The target is the galactitol-specific EIIB component of a phosphotransferase system from Bacillota, part of the machinery that phosphorylates sugars as they enter the cell.

Target sequence: MKTIIVACGSGIATSTILNAKLEELLKRHGIDHRLIQCSLNELDSYLSEADLIVSSMQIMRELPVPKLLGIAYLTGIGEEELNRKIIESLLK

The binding site takes in a target loop from Ser56 to Arg61, a strand from Lys67 to Leu69, the helical residues Ile71, Leu74 and Thr75, a loop carrying Ile77, and helical Leu82 and Lys85 beyond it. The binder is a miniprotein of 94 residues.

Starting binder sequence: PPKRDVERIAFRLIEESEEEREAILNIMTETLTEVAKEYGGDPEFRRIVRSFSRVANPEGRPPTPEEAARQVRKIMGFPALADVFARKVEEYLQ

Predicted structure:
């Protein structure tokens, strides 16, 4: 089972988009998974459970969990590259 | 403030601290996301998004002030992006 944190600032719409894209991608690849939606303020509470962070906002501080910016899902541009990075990160 | 003032303010904030640079990077993310609804098919717009994605890639080290400033200049060179970016910077300063 892989745990992905979906970290968003203040927008409900961005978390909905990220969750939908991740759910479709992970189901398509047969990856057993759990998505945790949280705010950036709540992020530290979930780091010990997580295999990957996908965020709607830039997070410049270092974290013990790999992180990817989900802008490709939000813009619709470059989604296949982001998909590849997500799958590669989860299969490490 | 005129677009030229917004660009200069953004450059100053990028140099001031990592916290302000992060804020400008996030304003750029929001700007690209908002404008993509109308301009997502435009080739120049798509090149700007791809350029930003390489700089904002968290696998590497955080963007330098010069990398962030370069992305601001690209955004300011596309009228629809410049308009939205300027509005969001003004909102941030309040």
């Amino acid at each position: 089972m892989k745990t992905i944190i979906v970290a968003c600032g203040s927008g409900i719409a961005t978390s909905t988009i990220l969750n939908a894209k991740l759910e479709e991608l992970l189901k398509r690849h047969g990856i057993d998974h759990r998505l945790i939606q949280c705010s950036l303020n709540e992020l530290d509470s979930y780091l010990s459970e997580a295999d990957l962070i996908v965020s709607s906002m830039q997070i410049m501080r270092e974290l013990p969990v790999p992180k990817l910016l989900g802008i490709a899902y939000l813009t619709g541009i470059g989604e296949e590259e982001l998909n590849r990075k997500i799958i590669e990160s989860l299969l490490k | 403030p005129p677009k030229r003032d917004v660009e200069r303010i953004a450059f100053r904030l990028i140099e001031e601290s990592e916290e302000e640079r992060e804020a400008i990077l996030n304003i750029m993310t929001e700007t690209l996301t908002e404008v993509a609804k109308e301009y997502g098919g435009d080739p120049e717009f798509r090149r700007i998004v791809r350029s930003f994605s390489r700089v904002a890639n968290p696998e590497g080290r955080p963007p330098t002030p010069e990398e962030a400033a370069r992305q601001v200049r690209k955004i300011m060179g596309f009228p629809a992006l410049a308009d939205v970016f300027a509005r969001k910077v003004e909102e941030y300063l309040q």

At the outset, the binder's second helix runs from target Met60 to target Thr75, its third helix covers target Ile71, Thr75 and Ile77, and the following loop reaches the target strand. All structures and binding effects described here are computed, and none has been measured. Each trial mutates the binder, beginning from the best design so far, and is judged against that design.

Trial 1, Asn26→Ile/Glu59→His, is predicted to weaken binding greatly. In the second helix, Asn26 lies against target Met57 and Gln58 and hydrogen-bonds to the Gln58 backbone. Isoleucine has no polar side-chain group and keeps only the Met57 contact. In the binder's loop, His59 gives up the contact that glutamate makes with target Leu68, and elsewhere binder Glu18 leaves target Met60. The missing hydrogen bond is a plausible cause, although the two mutations are not tested separately.

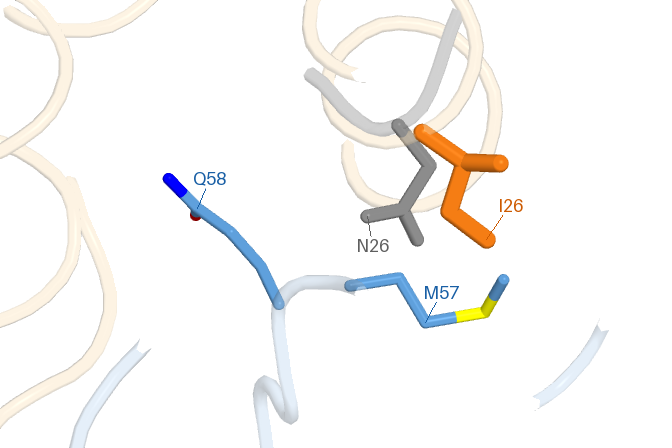
Asn26→Ile beside target Met57 and Gln58, with the old side chain in gray, the new one in orange and target residues in blue. Here and below, any dashes link polar atoms that lie close in one sampled model; a bond that most other predictions lack is treated as absent in the text.

Trial 2 makes Glu22→Asn/Arg46→Val and ranks far worse. Glu22, in the second helix, rests on target Met60 and hydrogen-bonds to its backbone. The shorter asparagine still touches Met60 but makes no such bond, and binder Asn26 stops packing against target Gln58. Valine in the third helix preserves arginine's contact with target Ile77, so suspicion falls mainly on position 22.

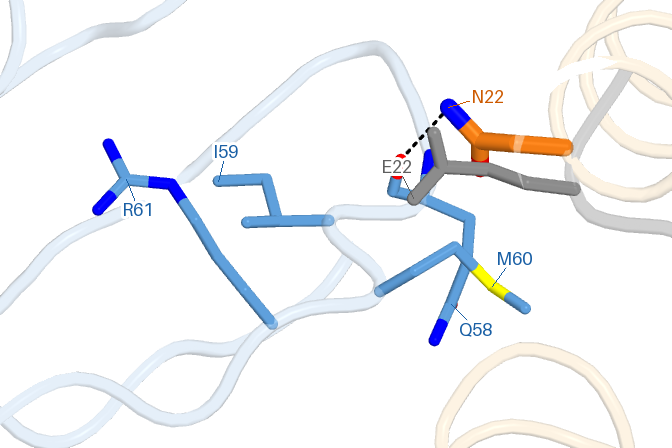
Glu22→Asn with target Gln58, Ile59, Met60 and Arg61.

In trial 3, Val49→Met is predicted to weaken binding. Valine in the third helix sits against target Thr75 and Ile77, and methionine extends to Ile71 as well. However, binder Glu18 loses target Met60 and binder Thr33 loses target Leu74. The longer side chain may nudge the neighboring helix out of place, so that a local gain costs contacts elsewhere.

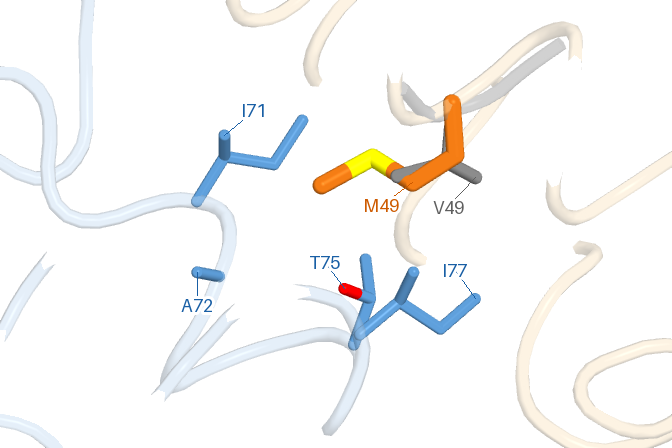
Val49→Met with target Ile71, Ala72, Thr75 and Ile77.

Trial 4, Thr29→Ile, ranks better and replaces the starting design as the best so far. From the second helix, threonine contacts only target Ile71, whereas isoleucine also meets Met57, Gln58 and Leu69. Both residues branch at the β-carbon, but isoleucine has an ethyl group in place of the hydroxyl. This extra nonpolar surface probably fills space between the target's loop, strand and helix.

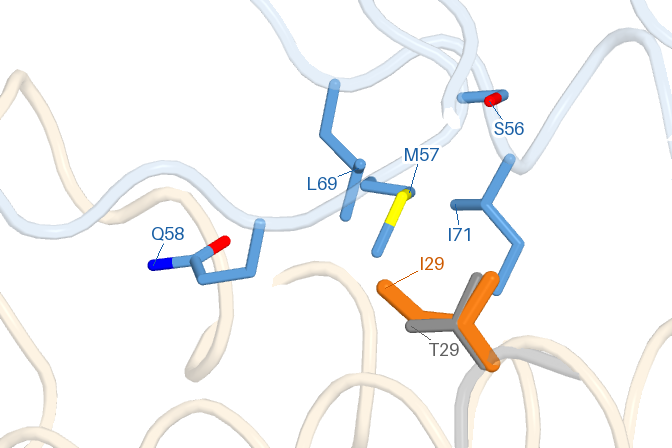
Thr29→Ile among target Ser56, Met57, Gln58, Leu69 and Ile71.

For trial 5, Asn26→Gly/Leu32→Gln, the prediction is much weaker binding. Glycine loses the hydrogen bond to target Gln58 and hardly reaches Met57. Farther along the second helix, Leu32 packs against target Ile71, while the polar glutamine only grazes Ile71 and Thr75. Binder Glu22 also loses its bond to the target Met60 backbone, and binder Ile29 parts from target Gln58. Either mutation could be costly, and glycine may additionally destabilize the helix.

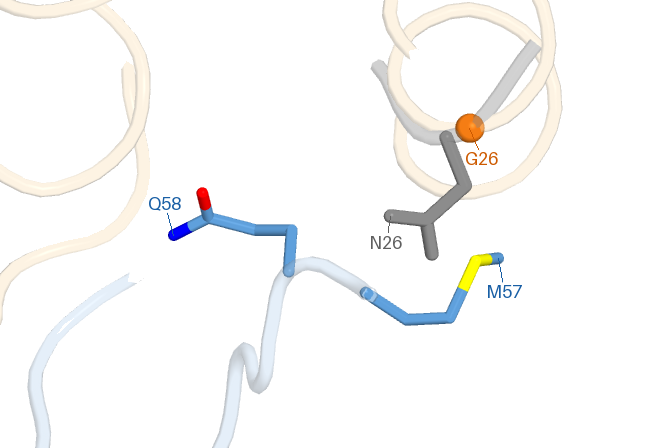
Asn26→Gly next to target Met57 and Gln58.

Trial 6 tests Glu22→Gln, which ranks far worse. Glutamine retains both the packing against target Met60 and the backbone hydrogen bond, and the only contact lost is the packing of binder Asn26 against target Gln58. That hardly explains so large an effect. Since asparagine and glutamine both remove the negative charge, one inference is that this target loop prefers a carboxylate, a strong hydrogen-bond acceptor that might also benefit from nearby target Arg61.

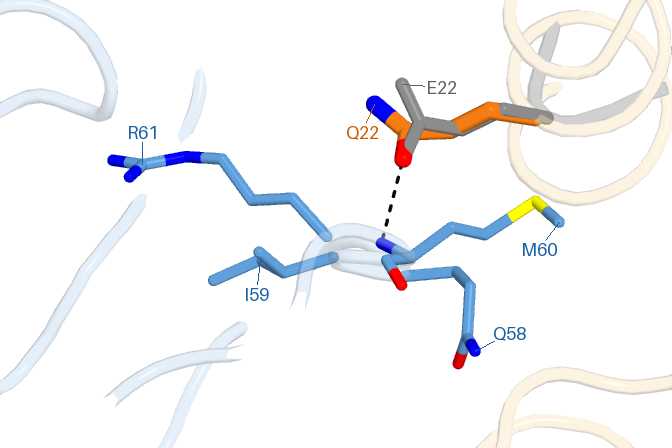
Glu22→Gln alongside target Gln58, Ile59, Met60 and Arg61.

In trial 7, Arg8→Lys leaves predicted binding about the same and is not kept. Neither side chain makes lasting contact with the target from this position in the first helix, and the exchange preserves the positive charge.

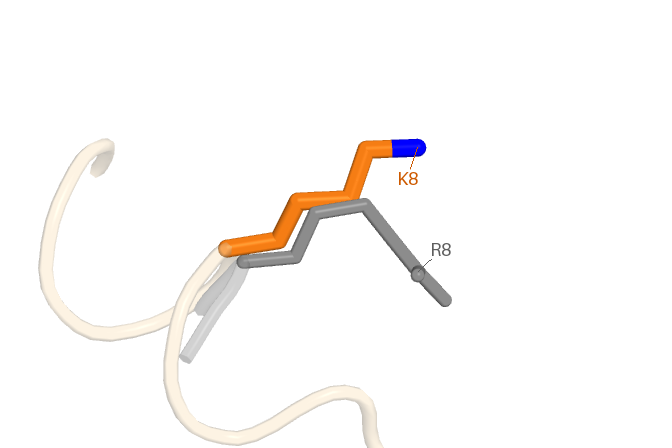
Arg8→Lys, with no target residue near enough to be drawn.

Trial 8 combines Glu18→Leu/Ile29→Tyr/Pro63→Val and ranks far worse. Beforehand, Glu18 touches target Met60, Ile29 nestles among target Met57, Gln58, Leu69 and Ile71, and the loop residue Pro63 skims target Gln58 and Met60. The mutant cannot be placed reliably on the target, so its contacts are unknown. A tyrosine ring may be too large for the space at position 29, but the other mutations could share the blame.

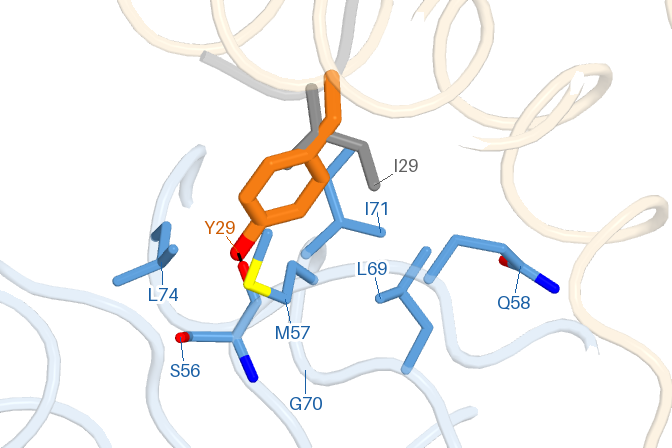
Ile29→Tyr with target residues including Met57, Gln58, Leu69, Ile71 and Leu74.

Trial 9, Pro63→Tyr, is predicted to weaken binding sharply. Both residues make only glancing contact with target Gln58 and Met60, so the contacts offer no explanation. Proline restricts backbone rotation, and its role may be to hold the binder's loop in shape.

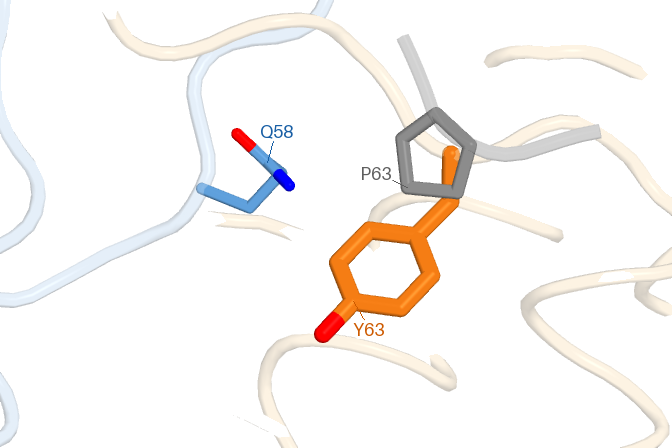
Pro63→Tyr near target Gln58.

With Glu18→Leu/Glu30→Asp/Val49→Asn, trial 10 ranks much worse. Leu18 keeps the contact with target Met60, and neither residue at position 30 steadily engages the target. The clearest change is at position 49, where valine's packing against target Thr75 and Ile77 gives way to faint contacts with these residues and Ile71. Binder Arg50 also loses target Ile77, although binder Pro58 gains target Leu69. A polar amide probably suits this largely nonpolar patch poorly, but its effect is not isolated.

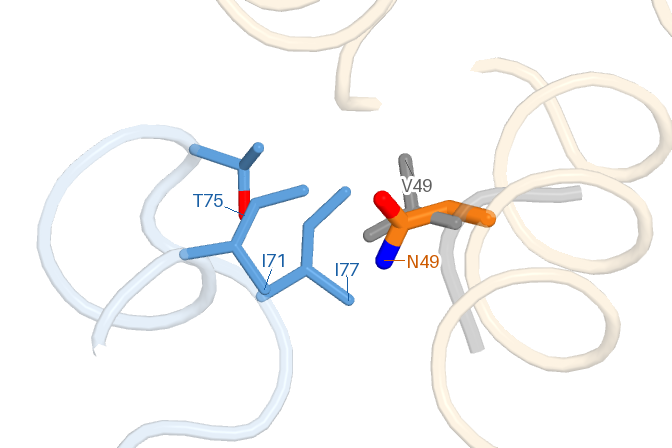
Val49→Asn facing target Ile71, Thr75 and Ile77.

Trial 11, Pro58→Ala/Glu59→Asp/Glu90→Ile, is predicted to strengthen binding, and all three mutations are carried forward. In the Ile29 design, loop positions 58 and 59 no longer touch the target steadily, nor does position 90 in the fifth helix, and the same holds for their replacements. The gains appear elsewhere: binder Phe52 and Ala56 now pack against target Leu69, and binder Asn57 hydrogen-bonds to its backbone. The altered loop may let the end of the third helix settle onto the target strand, though no single mutation can be credited.

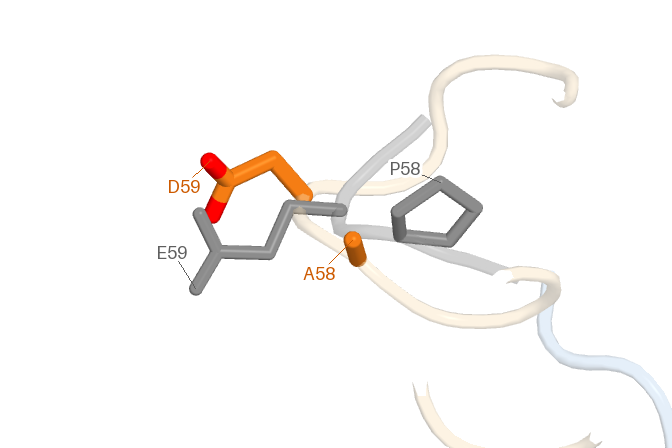
Pro58→Ala/Glu59→Asp, with no target residue close enough to appear.

Trial 12 makes Ile29→Thr/Ser53→Ala, ranks better and becomes the best design so far. The restored threonine contacts target Leu69 and Ile71 but gives up Met57 and Gln58, and binder Phe52 loses target Leu69. Position 53, in the third helix, only brushes target Ile71 before and after. These contacts do not account for the gain. Alanine favors helices more than serine does and may steady this segment. Because isoleucine outranks threonine in trial 4, Ala53 may be outweighing a loss at position 29, or the preference there may have shifted with the other mutations.

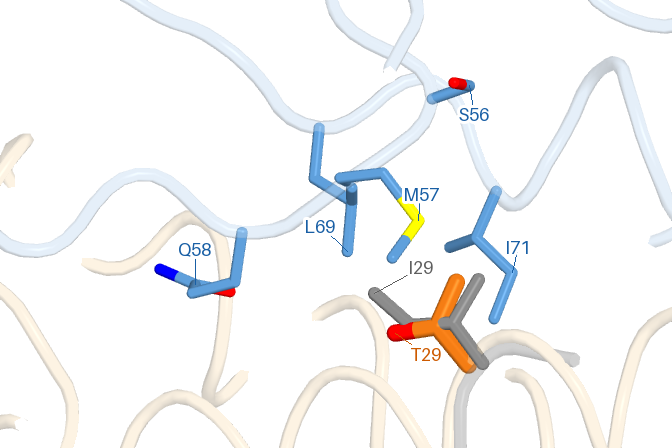
Ile29→Thr among target Ser56, Met57, Gln58, Leu69 and Ile71.

In trial 13, Val49→Tyr/Phe52→Ile/Asn57→Phe is predicted to weaken binding greatly. Tyr49 adds packing against target Ile71 and hydrogen bonds to target Thr75 and the Ile77 backbone, while Ile52 loses phenylalanine's contact with Ile71. Asn57 lies against target Leu68, Leu69 and Lys85 and bonds to the Leu69 backbone, whereas Phe57 touches Leu69 and Ile71 without that bond. Binder Ala56 also leaves target Leu69. These losses may outweigh the new bonds, or tyrosine may itself be too bulky, as methionine seems to be.

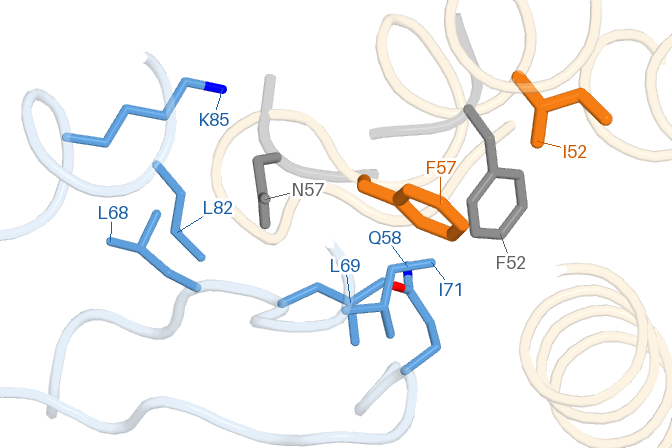
Phe52→Ile/Asn57→Phe with target Gln58, Leu68, Leu69, Ile71, Leu82 and Lys85.

Trial 14, Leu32→Glu/Asn57→Trp, ranks far worse. Glutamate brings a charge to the spot where leucine packs against target Ile71, and it makes only slight contact with Ile71 and Thr75. Tryptophan spreads over target Gln58, Ile59, Lys67, Leu68 and Leu69, yet loses Lys85 and the Leu69 backbone bond, and binder Ala56 again leaves Leu69. Either mutation may be responsible, but touching more residues evidently does not ensure a better design.

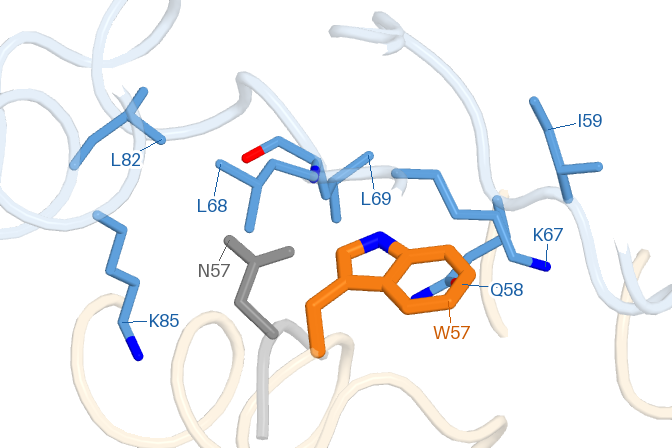
Asn57→Trp with target residues including Gln58, Ile59, Lys67, Leu68, Leu69 and Lys85.

Trial 15 introduces Leu32→Phe/Phe52→Asn, and predicted binding is much weaker. Leu32 and Phe52 both meet target Ile71, from the second and third helices respectively. Phe32 maintains its contact, but the small, polar Asn52 scarcely reaches Ile71. A new salt bridge between binder Arg54 and target Glu81 does not rescue the design. Poorer burial of Ile71 is a likely cause, although the larger ring at position 32 may also contribute.

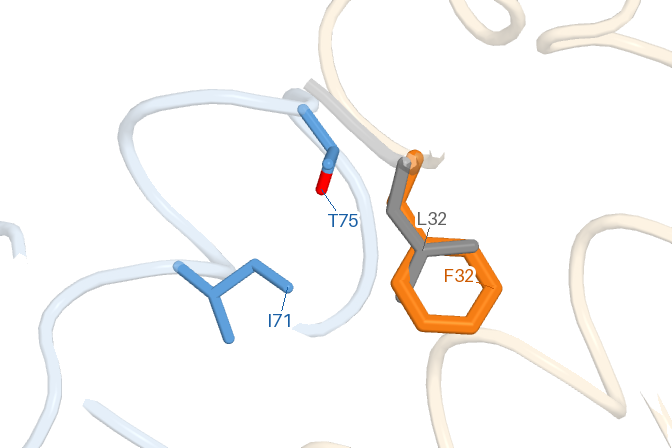
Leu32→Phe beside target Ile71 and Thr75.

In trial 16, Ala69→Lys ranks about the same and is not adopted. This binder position lies in the fourth helix, where neither residue has a persistent contact with the target. Binder Phe52 regains target Leu69, with no evident benefit.

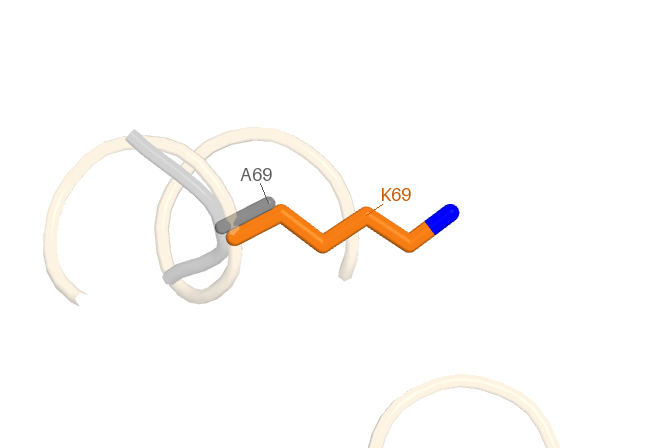
Binder Ala69→Lys, with no target residue within drawing range.

The best design overall is that of trial 12, which ranks far better than the start and has a confidently predicted interface. It carries Ser53→Ala/Pro58→Ala/Glu59→Asp/Glu90→Ile, with position 29 back at threonine.

Final binder sequence: PPKRDVERIAFRLIEESEEEREAILNIMTETLTEVAKEYGGDPEFRRIVRSFARVANADGRPPTPEEAARQVRKIMGFPALADVFARKVIEYLQ

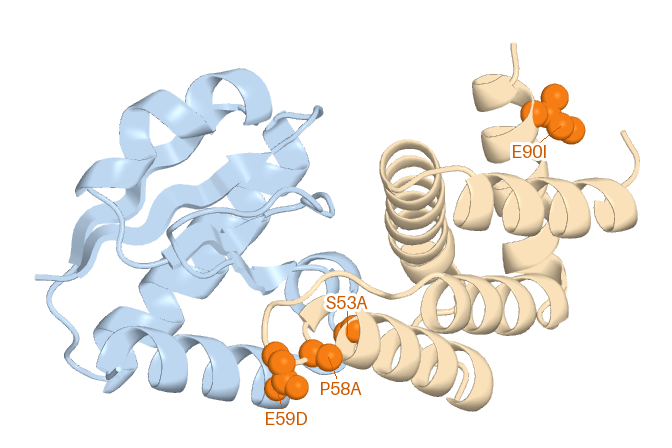
The final complex, with the target in pale blue, the binder in pale orange and the side chains that differ from the start as orange spheres.

Against this target, the predictions favor a binder that combines hydrogen bonds to the target backbone with closely fitted nonpolar packing. Binder Glu22, Asn26 and Asn57 bond to the backbones of target Met60, Gln58 and Leu69, respectively. Position 22 appears to need glutamate, since even glutamine ranks far worse. Asparagine is favored at positions 26 and 57, though that evidence comes from combined mutations. For packing, the favored binder residues are Leu32 and Phe52 against target Ile71, and a compact Val49 against target Thr75 and Ile77, with binder Phe45, Arg46 and Arg50 also surrounding Ile77. Binder position 29 suits a β-branched threonine or isoleucine, depending on context.

The predictions also favor keeping binder Pro63 and retaining Ala53, Ala58, Asp59 and Ile90 as a set, although these residues make little direct contact. They argue against polar or charged replacements at binder positions 32, 49 and 52, against bulkier residues at 49 and perhaps an aromatic ring at 29, and against trading a hydrogen bond to the target backbone for a larger hydrophobic side chain.